Designing a nanobody against a DUF2922 domain, one variant at a time

The target is a DUF2922 domain-containing protein from the bacterium Youngiibacter; "DUF" marks a domain of unknown function. The binder is a nanobody, a single antibody domain that usually grips its target through three loops, CDR1, CDR2 and CDR3. Everything here is computed: a model supplies both the structures and the verdicts on binding, and nothing has been measured in a laboratory.

Target sequence: MNSLSMVFVNKAGRNSTVRIPKVRTDVTELEIQELMNLLITKNVLFEGDQELESIDSAVITRQETMAV

Starting nanobody sequence: QVQLVESGGGLVQAGGSLRLACIASGRTFEINLMAWFRQAPGKEREFVAAILGILGITYYGESVKGRFTISRDNAKNTVYLQMNRLKPEDTAVYFCAAAKKFTRSYYLPERYDFWGQGTQVTVSS

This is the structural model for those sequences.
Amino acid sequence: MNSLSMVFVNKAGRNSTVRIPKVRTDVTELEIQELMNLLITKNVLFEGDQELESIDSAVITRQETMAV
Amino acid sequence: QVQLVESGGGLVQAGGSLRLACIASGRTFEINLMAWFRQAPGKEREFVAAILGILGITYYGESVKGRFTISRDNAKNTVYLQMNRLKPEDTAVYFCAAAKKFTRSYYLPERYDFWGQGTQVTVSS
Repeated sequence: MNSLSMVFVNKAGRNSTVRIPKVRTDVTELEIQELMNLLITKNVLFEGDQELESIDSAVITRQETMAV
Repeated sequence: QVQLVESGGGLVQAGGSLRLACIASGRTFEINLMAWFRQAPGKEREFVAAILGILGITYYGESVKGRFTISRDNAKNTVYLQMNRLKPEDTAVYFCAAAKKFTRSYYLPERYDFWGQGTQVTVSS
């Protein structure tokens, strides 16, 4: 399972993380960038000083559940 | 290392049109935002237009909205500025700029990582 953590800087100058717990294994850096662009542009997740201002980084975390 | 080269500047009569091009080369896959700025003598650089990402969301300065159109050809790594109904007030050096990361402060020159050398546009009355 791949999870995606998208790190933004908000209007207060602080990092704000939006996490998607399950993404495709073949998601590309370009697709992630376009999603982050859209989240900043639409400005629908946060209000006031917590509104997203810019992109900081993104991390895909790969976690495998082992059957025992 | 991204290099930006502008072209298409020149002398044009008021009411006329020009199309500027900005060709990007180098590590262009790192670029998320491209923009045009302009600077008239004795003035600060002014935001003109920007285009964001692959989807091509566009932004315009108020003084050019409705007259200028920014567009991009992704296959050619080229951004265009179509300038219509030109006025003497549009006379300036026009700069292409690029940024790796998008910010809502796209109108501020200091947010841009790479700059072209500029192309002169002169609009005569």

Residues are numbered sequentially along each chain, not by an antibody scheme. The target's site combines a helical face (L30, Q33, E34, N37, I40, T41) with a strand (E53, S54, I55, D56) and nearby loop residues, including K11 and N43. It is a mixed surface: greasy spots at L30, I40 and I55, polar groups between them, and acidic side chains at E34, E53 and D56. In the starting model, the binder's CDR1 and CDR2 mostly meet the helices, while CDR3 runs beside the strand, trading backbone hydrogen bonds with it. Each variant below is compared with the baseline, the best design so far.

The first variant carries I54W and I57Q, both in CDR2. In the baseline, I54 rests against the target's L30 and E34 and its backbone hydrogen-bonds to E34, while I57 lies against T41. Can a large aromatic ring and a polar amide replace two greasy side chains?

Prediction: the pair is predicted to impair binding, so the baseline stays as it is. The model offers no reliable placement for either new residue. A likely reason is that tryptophan is much bulkier than isoleucine and glutamine much more polar, but the pair cannot be separated.

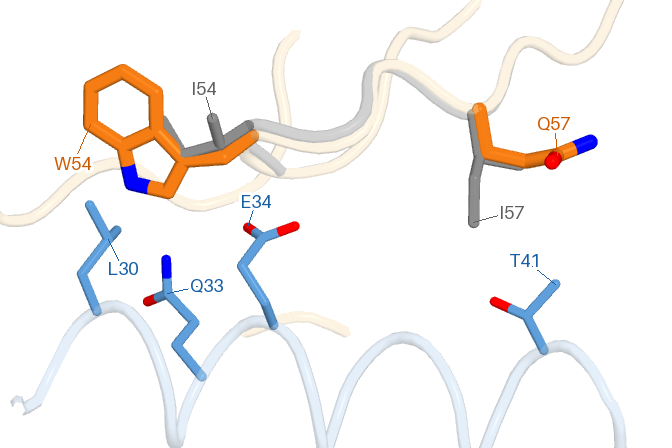
I54W and I57Q (orange) laid onto the earlier pose over the old side chains (gray), with the target's L30, Q33, E34 and T41 in blue. Only one of the repeated predictions is pictured each time, with dashes for its possible hydrogen bonds; only those that persist from model to model count as bonds in the text.

Next comes R104K, alone, in CDR3. R104 touches the target's I40, N43 and E53, hydrogen-bonds to the backbone of I40, and pairs backbone to backbone with E53. It also sits near K11, a like charge. Does lysine serve better here?

Prediction: the modelled interaction gets stronger, and K104 joins the baseline. Lysine keeps the contact with I40 and the backbone pairing with E53 but loses the other listed contacts, while the neighboring F102 now also reaches T41. Lysine preserves the positive charge near acidic E53, which may be why the swap is tolerated; the contacts don't fully explain the gain.

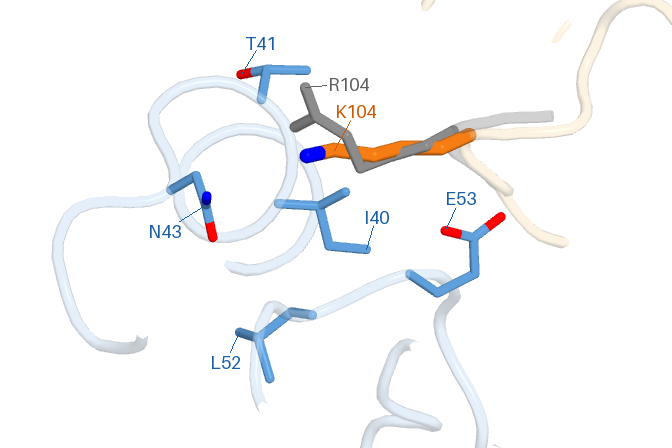
R104K beside the target's I40, T41, N43, L52 and E53.

G53A adds a single methyl group in CDR2, where G53 comes close to the target's E34 and N37 without making much contact. Is there room for it?

Prediction: binding is predicted to be far weaker, and G53 stays. No trustworthy pose emerges for the alanine. The simplest inference is that this spot is too tight for any side chain, even the smallest.

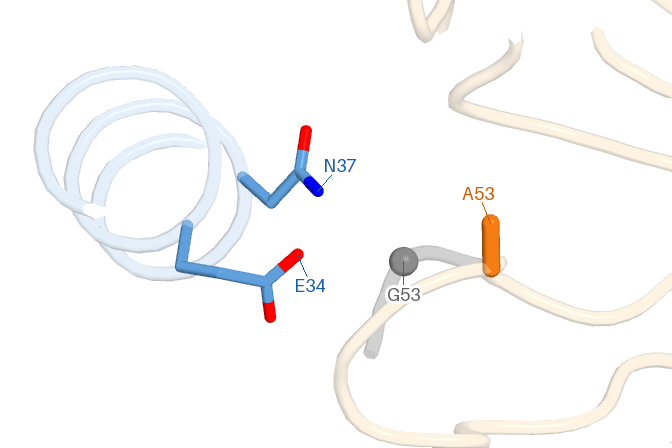
G53A laid onto the earlier pose, near the target's E34 and N37.

Another variant pairs F102K with K104R, which restores the original arginine. F102 lies against the target's I40 and T41 and shares a backbone pairing with I55; K104 touches I40 and pairs with E53. Could a charged residue stand in for the phenylalanine?

Prediction: the pair is predicted to impair binding severely, and the baseline is unchanged. Neither residue is confidently placed. Lysine probably suits greasy I40 less well than an aromatic ring does, although the two mutations are tested only together.

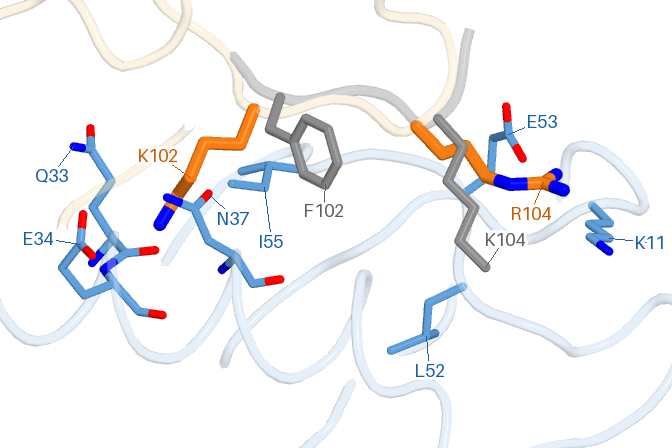
F102K and K104R laid onto the earlier pose, with the target's K11, Q33, E34, N37, L52, E53 and I55.

L55I and T103I put isoleucine in CDR2 and CDR3. L55 contributes a backbone hydrogen bond to the target's E34, and T103 rests against S54. What happens when both become isoleucine?

Prediction: the modelled interaction gets much weaker, so both mutations are dropped. The contacts can no longer be modelled with confidence. T103I removes a hydroxyl from a polar neighborhood, a plausible cost, but the share owed to L55I is unknown.

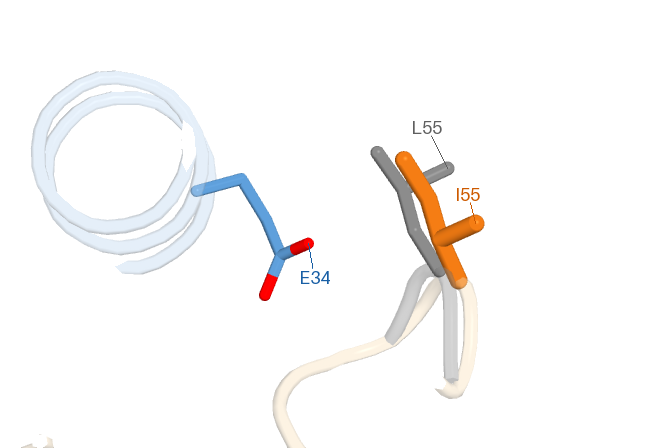
L55I laid onto the earlier pose, near the target's E34.

Position 55 returns in L55V, now combined with K100R in CDR3. L55 still offers its backbone hydrogen bond to the target's E34, and K100 only skirts Q33. Do these two conservative swaps matter?

Prediction: together they are predicted to improve binding, and V55 and R100 enter the baseline. The contacts look the same as before: V55 keeps the backbone bond to E34, and R100 stays at the edge of Q33. Both swaps preserve the character of the side chain, which fits their being tolerated, but nothing in the contacts explains the gain.

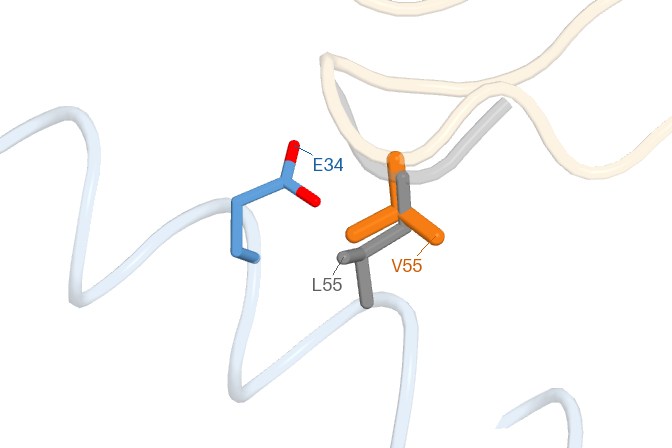
L55V near the target's E34.

L108R and R111K sit further along CDR3, where neither original residue has a steady contact with the target. Can mutations away from the interface change the outcome?

Prediction: yes, the modelled interaction gets stronger, and R108 and K111 are carried forward. Neither new residue gains a steady target contact. Any benefit is therefore presumably indirect, perhaps through the loop itself, and the contacts don't say how.

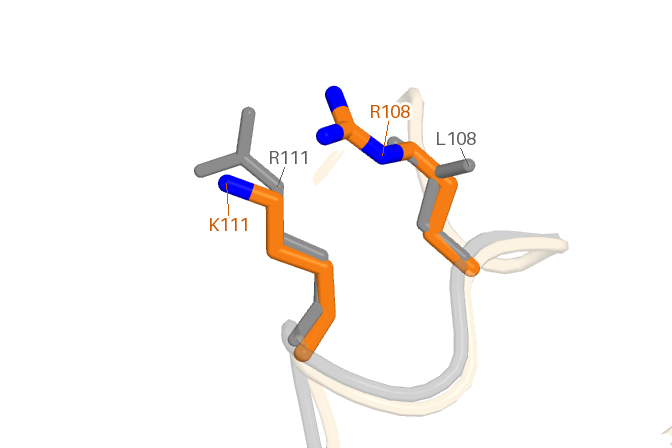
L108R and R111K in CDR3, with no target residue close enough to be drawn.

N32Q and V55R touch CDR1 and CDR2. N32 hydrogen-bonds to the target's Q33 and N37 and also rests against Q33, while V55 holds its backbone bond to E34. Would a longer amide and a positive charge beside E34 strengthen the grip?

Prediction: the pair is predicted to impair binding badly, and N32 and V55 remain. Neither replacement has a dependable pose. Both new side chains are longer than the ones they replace, so poor fit is a reasonable guess, with no way to divide the blame.

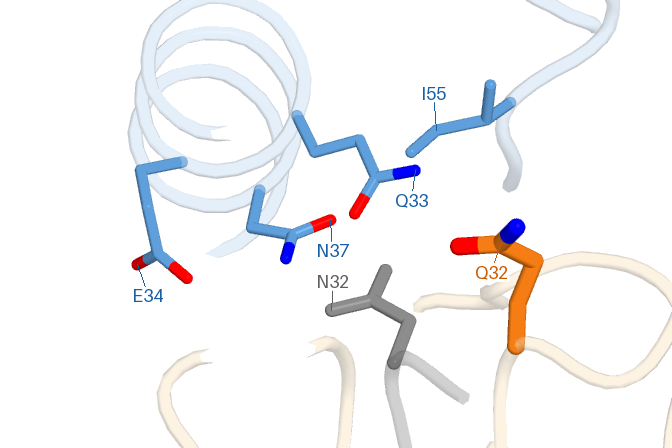
N32Q near the target's Q33, E34, N37 and I55.

K101N and T103E both alter CDR3 beside the strand. K101 lies along the target's I55 and D56 and hydrogen-bonds to the backbone of D56; T103 rests against S54. Does this stretch accept a neutral residue and an acidic one?

Prediction: the modelled interaction becomes far weaker, and the baseline holds. The model loses confidence in both positions. Charge offers a plausible reason: the pair removes a positive group and adds a negative one close to the target's own E53 and D56.

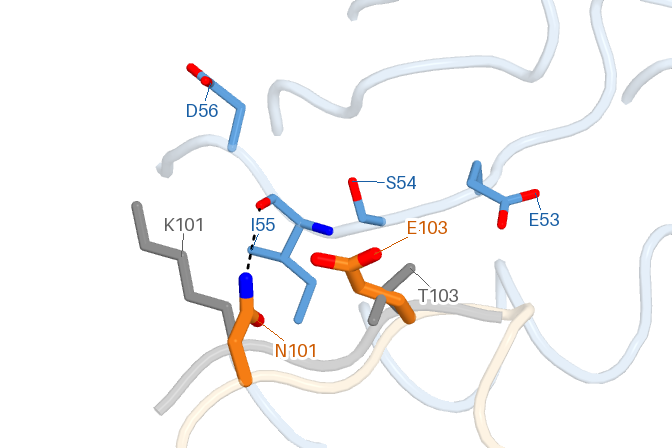
K101N and T103E near the target's E53, S54, I55 and D56.

K104Y tests position 104 by itself again. The baseline lysine touches the target's I40 and E53 and keeps its backbone pairing with E53. Might an aromatic ring make more of I40?

Prediction: the mutation is predicted to impair binding strongly, and K104 stays. No reliable contacts are modelled for the tyrosine. It lacks the positive charge that both lysine and arginine bring near E53, which may be what the site misses.

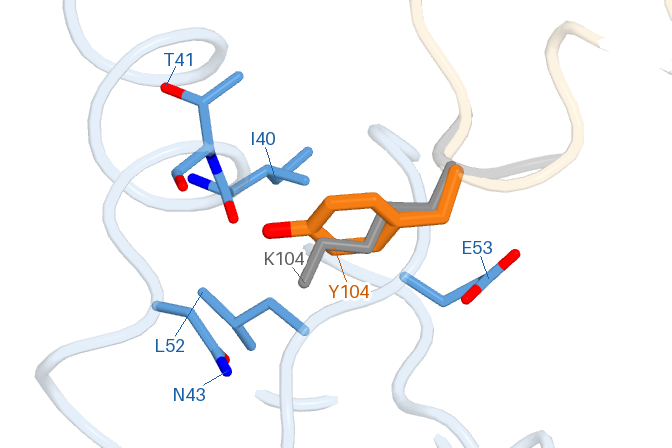
K104Y laid onto the earlier pose, near the target's I40, T41, N43, L52 and E53.

I57D and Y59Q change two CDR2 neighbors that face the same target residue. I57 rests against T41, and Y59 just grazes it. Can polar side chains do this work?

Prediction: binding is predicted to be much weaker, so neither mutation is kept. Both new residues lack a confident placement. An acidic group is a poor substitute for a greasy one, a likely part of the loss, though Y59Q may contribute too.

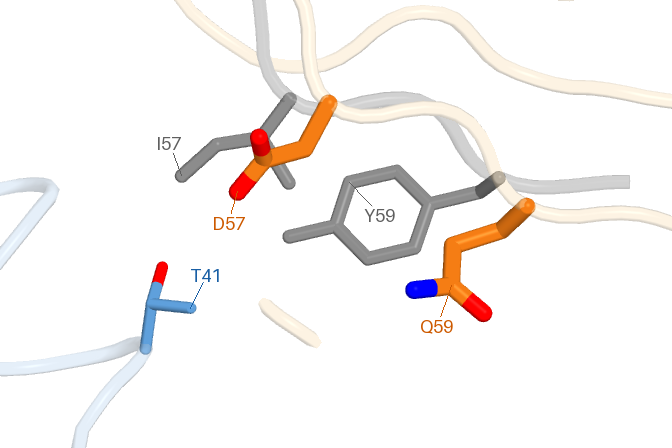
I57D and Y59Q near the target's T41.

G53E and T103L combine a charged residue in CDR2 with a greasy one in CDR3. The binder's G53 lies close to the target's E34 and N37, and T103 rests against S54. Does either loop have this latitude?

Prediction: the modelled interaction weakens greatly, and the baseline is untouched. Neither contact survives with any certainty. The new glutamate is both large and negatively charged beside the target's E34, a probable problem, while leucine gives up the threonine's hydroxyl.

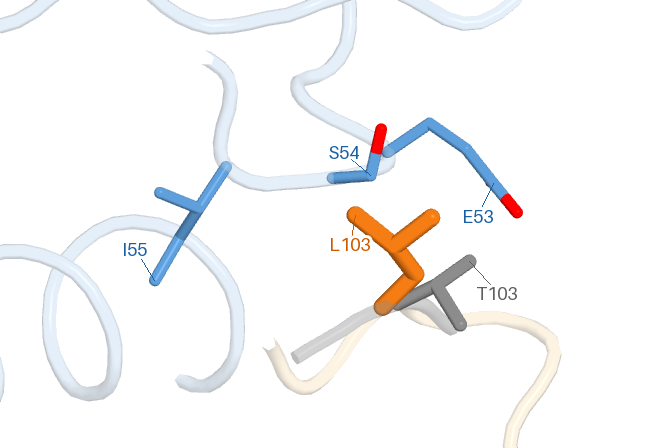
T103L laid onto the earlier pose, near the target's E53, S54 and I55.

L52M and I57A keep CDR2 nonpolar but change its shapes. L52 rests against the target's N37, and I57 against T41. Is greasiness enough?

Prediction: apparently not, since the pair is predicted to impair binding by a wide margin, and L52 and I57 remain. The model cannot settle either residue. Alanine is much smaller than isoleucine and may leave T41 poorly covered; the effect of methionine alone is unknown.

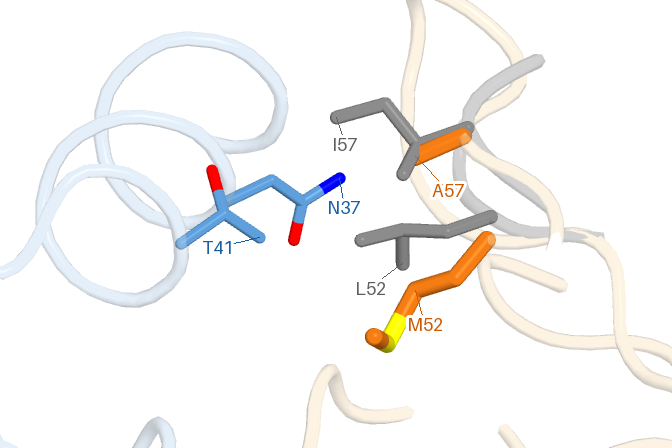
L52M and I57A laid onto the earlier pose, near the target's N37 and T41.

L52I and Y59Q pair a subtle change of shape with the loss of an aromatic ring. L52 lies against the target's N37, and Y59 sits at the fringe of T41. How much can such modest contacts matter?

Prediction: a great deal, as the modelled interaction gets far weaker and the baseline keeps both residues. Neither substitute is placed with confidence. Glutamine is smaller and more polar than tyrosine, a possible cause, but these light contacts alone don't account for so large a drop.

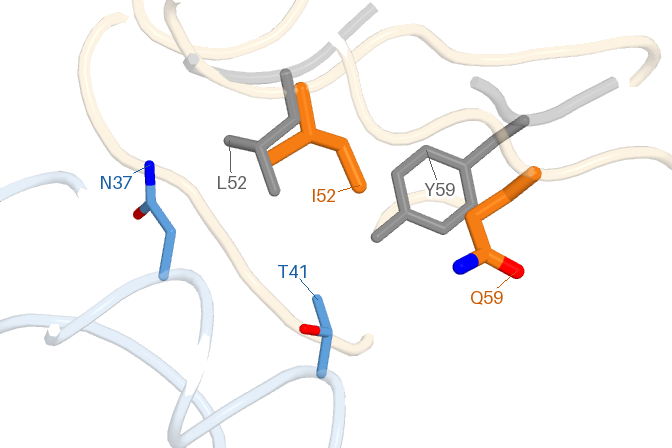
L52I and Y59Q near the target's N37 and T41.

S105F stands alone in CDR3. S105 hydrogen-bonds to the target's E53 through both its backbone and its side chain. Could a large ring earn more than a small hydroxyl?

Prediction: the mutation is predicted to impair binding heavily, and S105 stays. The phenylalanine has no trustworthy pose. Its side chain cannot hydrogen-bond to E53 as serine's does, and it is far bulkier.

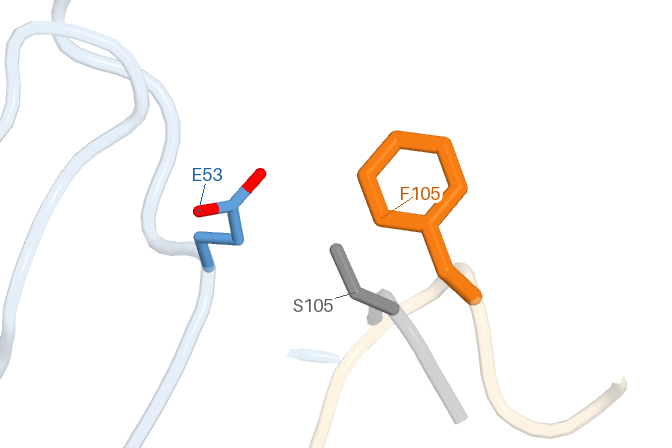
S105F near the target's E53.

I57R and T103Y enlarge one position in each of two loops. I57 still rests against the target's T41, and T103 against S54. Is there space for a long charged chain and a phenol ring?

Prediction: binding is predicted to be far weaker, and both originals are retained. The model finds no dependable arrangement for either. Size is the shared suspect, and arginine also brings charge to a spot held by a greasy residue.

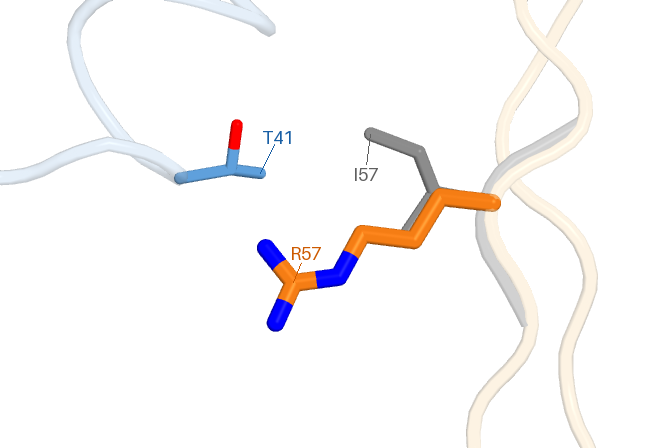
I57R laid onto the earlier pose, near the target's T41.

L52Y and I54W place two aromatic residues in CDR2. L52 lies against the target's N37; I54 covers L30 and E34 and gives a backbone hydrogen bond to E34. Does more ring surface help against the helix?

Prediction: the modelled interaction gets much weaker, and the baseline stands. Neither ring is confidently positioned. Both are larger than the side chains they replace, so crowding is a fair inference, though not a proven one.

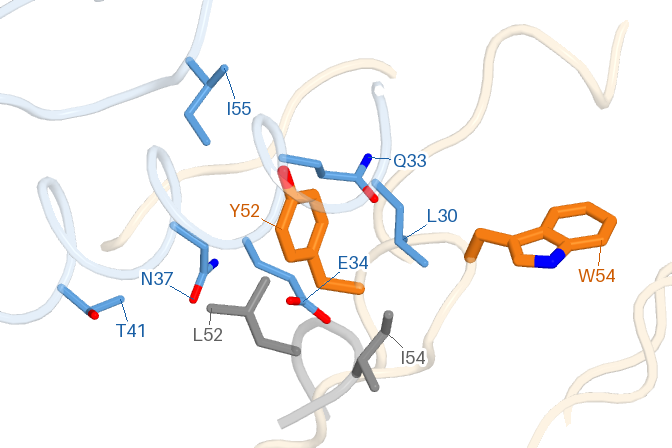
L52Y and I54W near the target's L30, Q33, E34, N37, T41 and I55.

F29S in CDR1 and A99L at the start of CDR3 change residues that have no steady contact with the target. Can this pair still shift the prediction?

Prediction: it is predicted to improve binding, and S29 and L99 join the baseline. Neither gains a steady target contact, and N32 even loses its hydrogen bond to the target's Q33. The contacts don't explain the improvement; an indirect effect on the loops is possible.

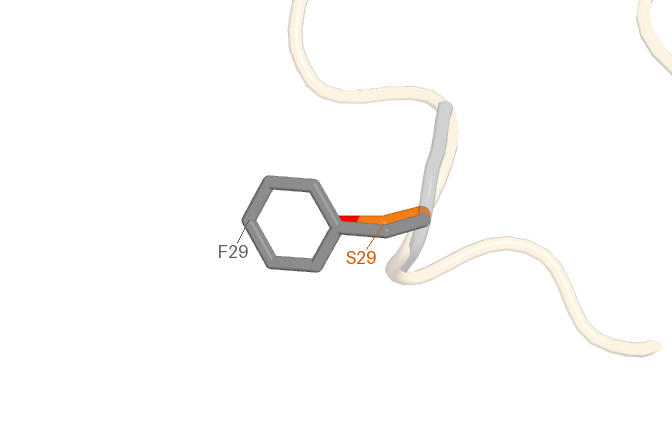
F29S in CDR1, with no target residue close enough to be drawn.

That closes the series, and this baseline is the best design overall. It carries F29S, L55V, A99L, K100R, R104K, L108R and R111K, and its predicted binding is far better than the starting design's, although the model is only moderately confident in the interface.

Final nanobody sequence: QVQLVESGGGLVQAGGSLRLACIASGRTSEINLMAWFRQAPGKEREFVAAILGIVGITYYGESVKGRFTISRDNAKNTVYLQMNRLKPEDTAVYFCAALRKFTKSYYRPEKYDFWGQGTQVTVSS

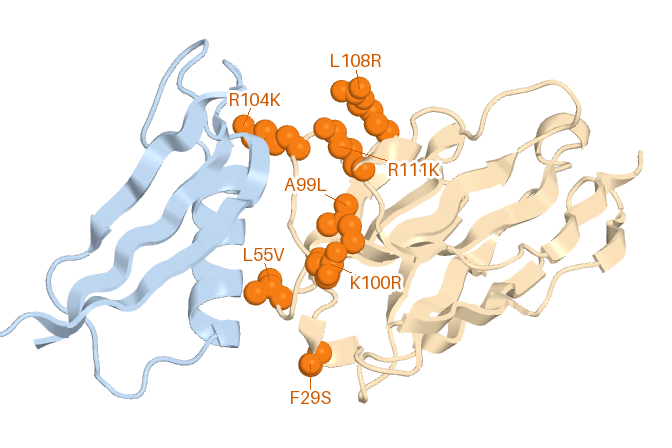
The whole final complex, with the target in pale blue, the nanobody in pale orange, and the side chains that differ from the start as orange spheres.

What does this target seem to want? Along its helices, the predictions favor compact greasy side chains in CDR2: L52 against N37, I54 against L30 and E34, and I57 against T41. Polar, charged, shrunken or oversized replacements all fare worse there, though always in pairs, so no single swap is proven harmful. G53 should stay bare; alanine alone is enough for a large predicted loss. N32 suits the polar patch at Q33 and N37, and valine is acceptable at 55, where the backbone does the bonding.

Along the strand, the predictions favor an aromatic F102 over I40 and T41, a positive K101 beside D56, and small hydroxyl residues at T103 and S105 near S54 and E53. The case for S105 is firmer, because S105F is tested alone. At 104, lysine is preferred to arginine and tyrosine, even though it still sits near the like charge of K11 in the final model.

The things to avoid are bulk in tight places, new negative charge near E34, E53 and D56, and greasy replacements for the small hydroxyls. Residues away from the interface deserve attention too: two pairs with no steady target contact bring predicted gains, for reasons the contacts leave open.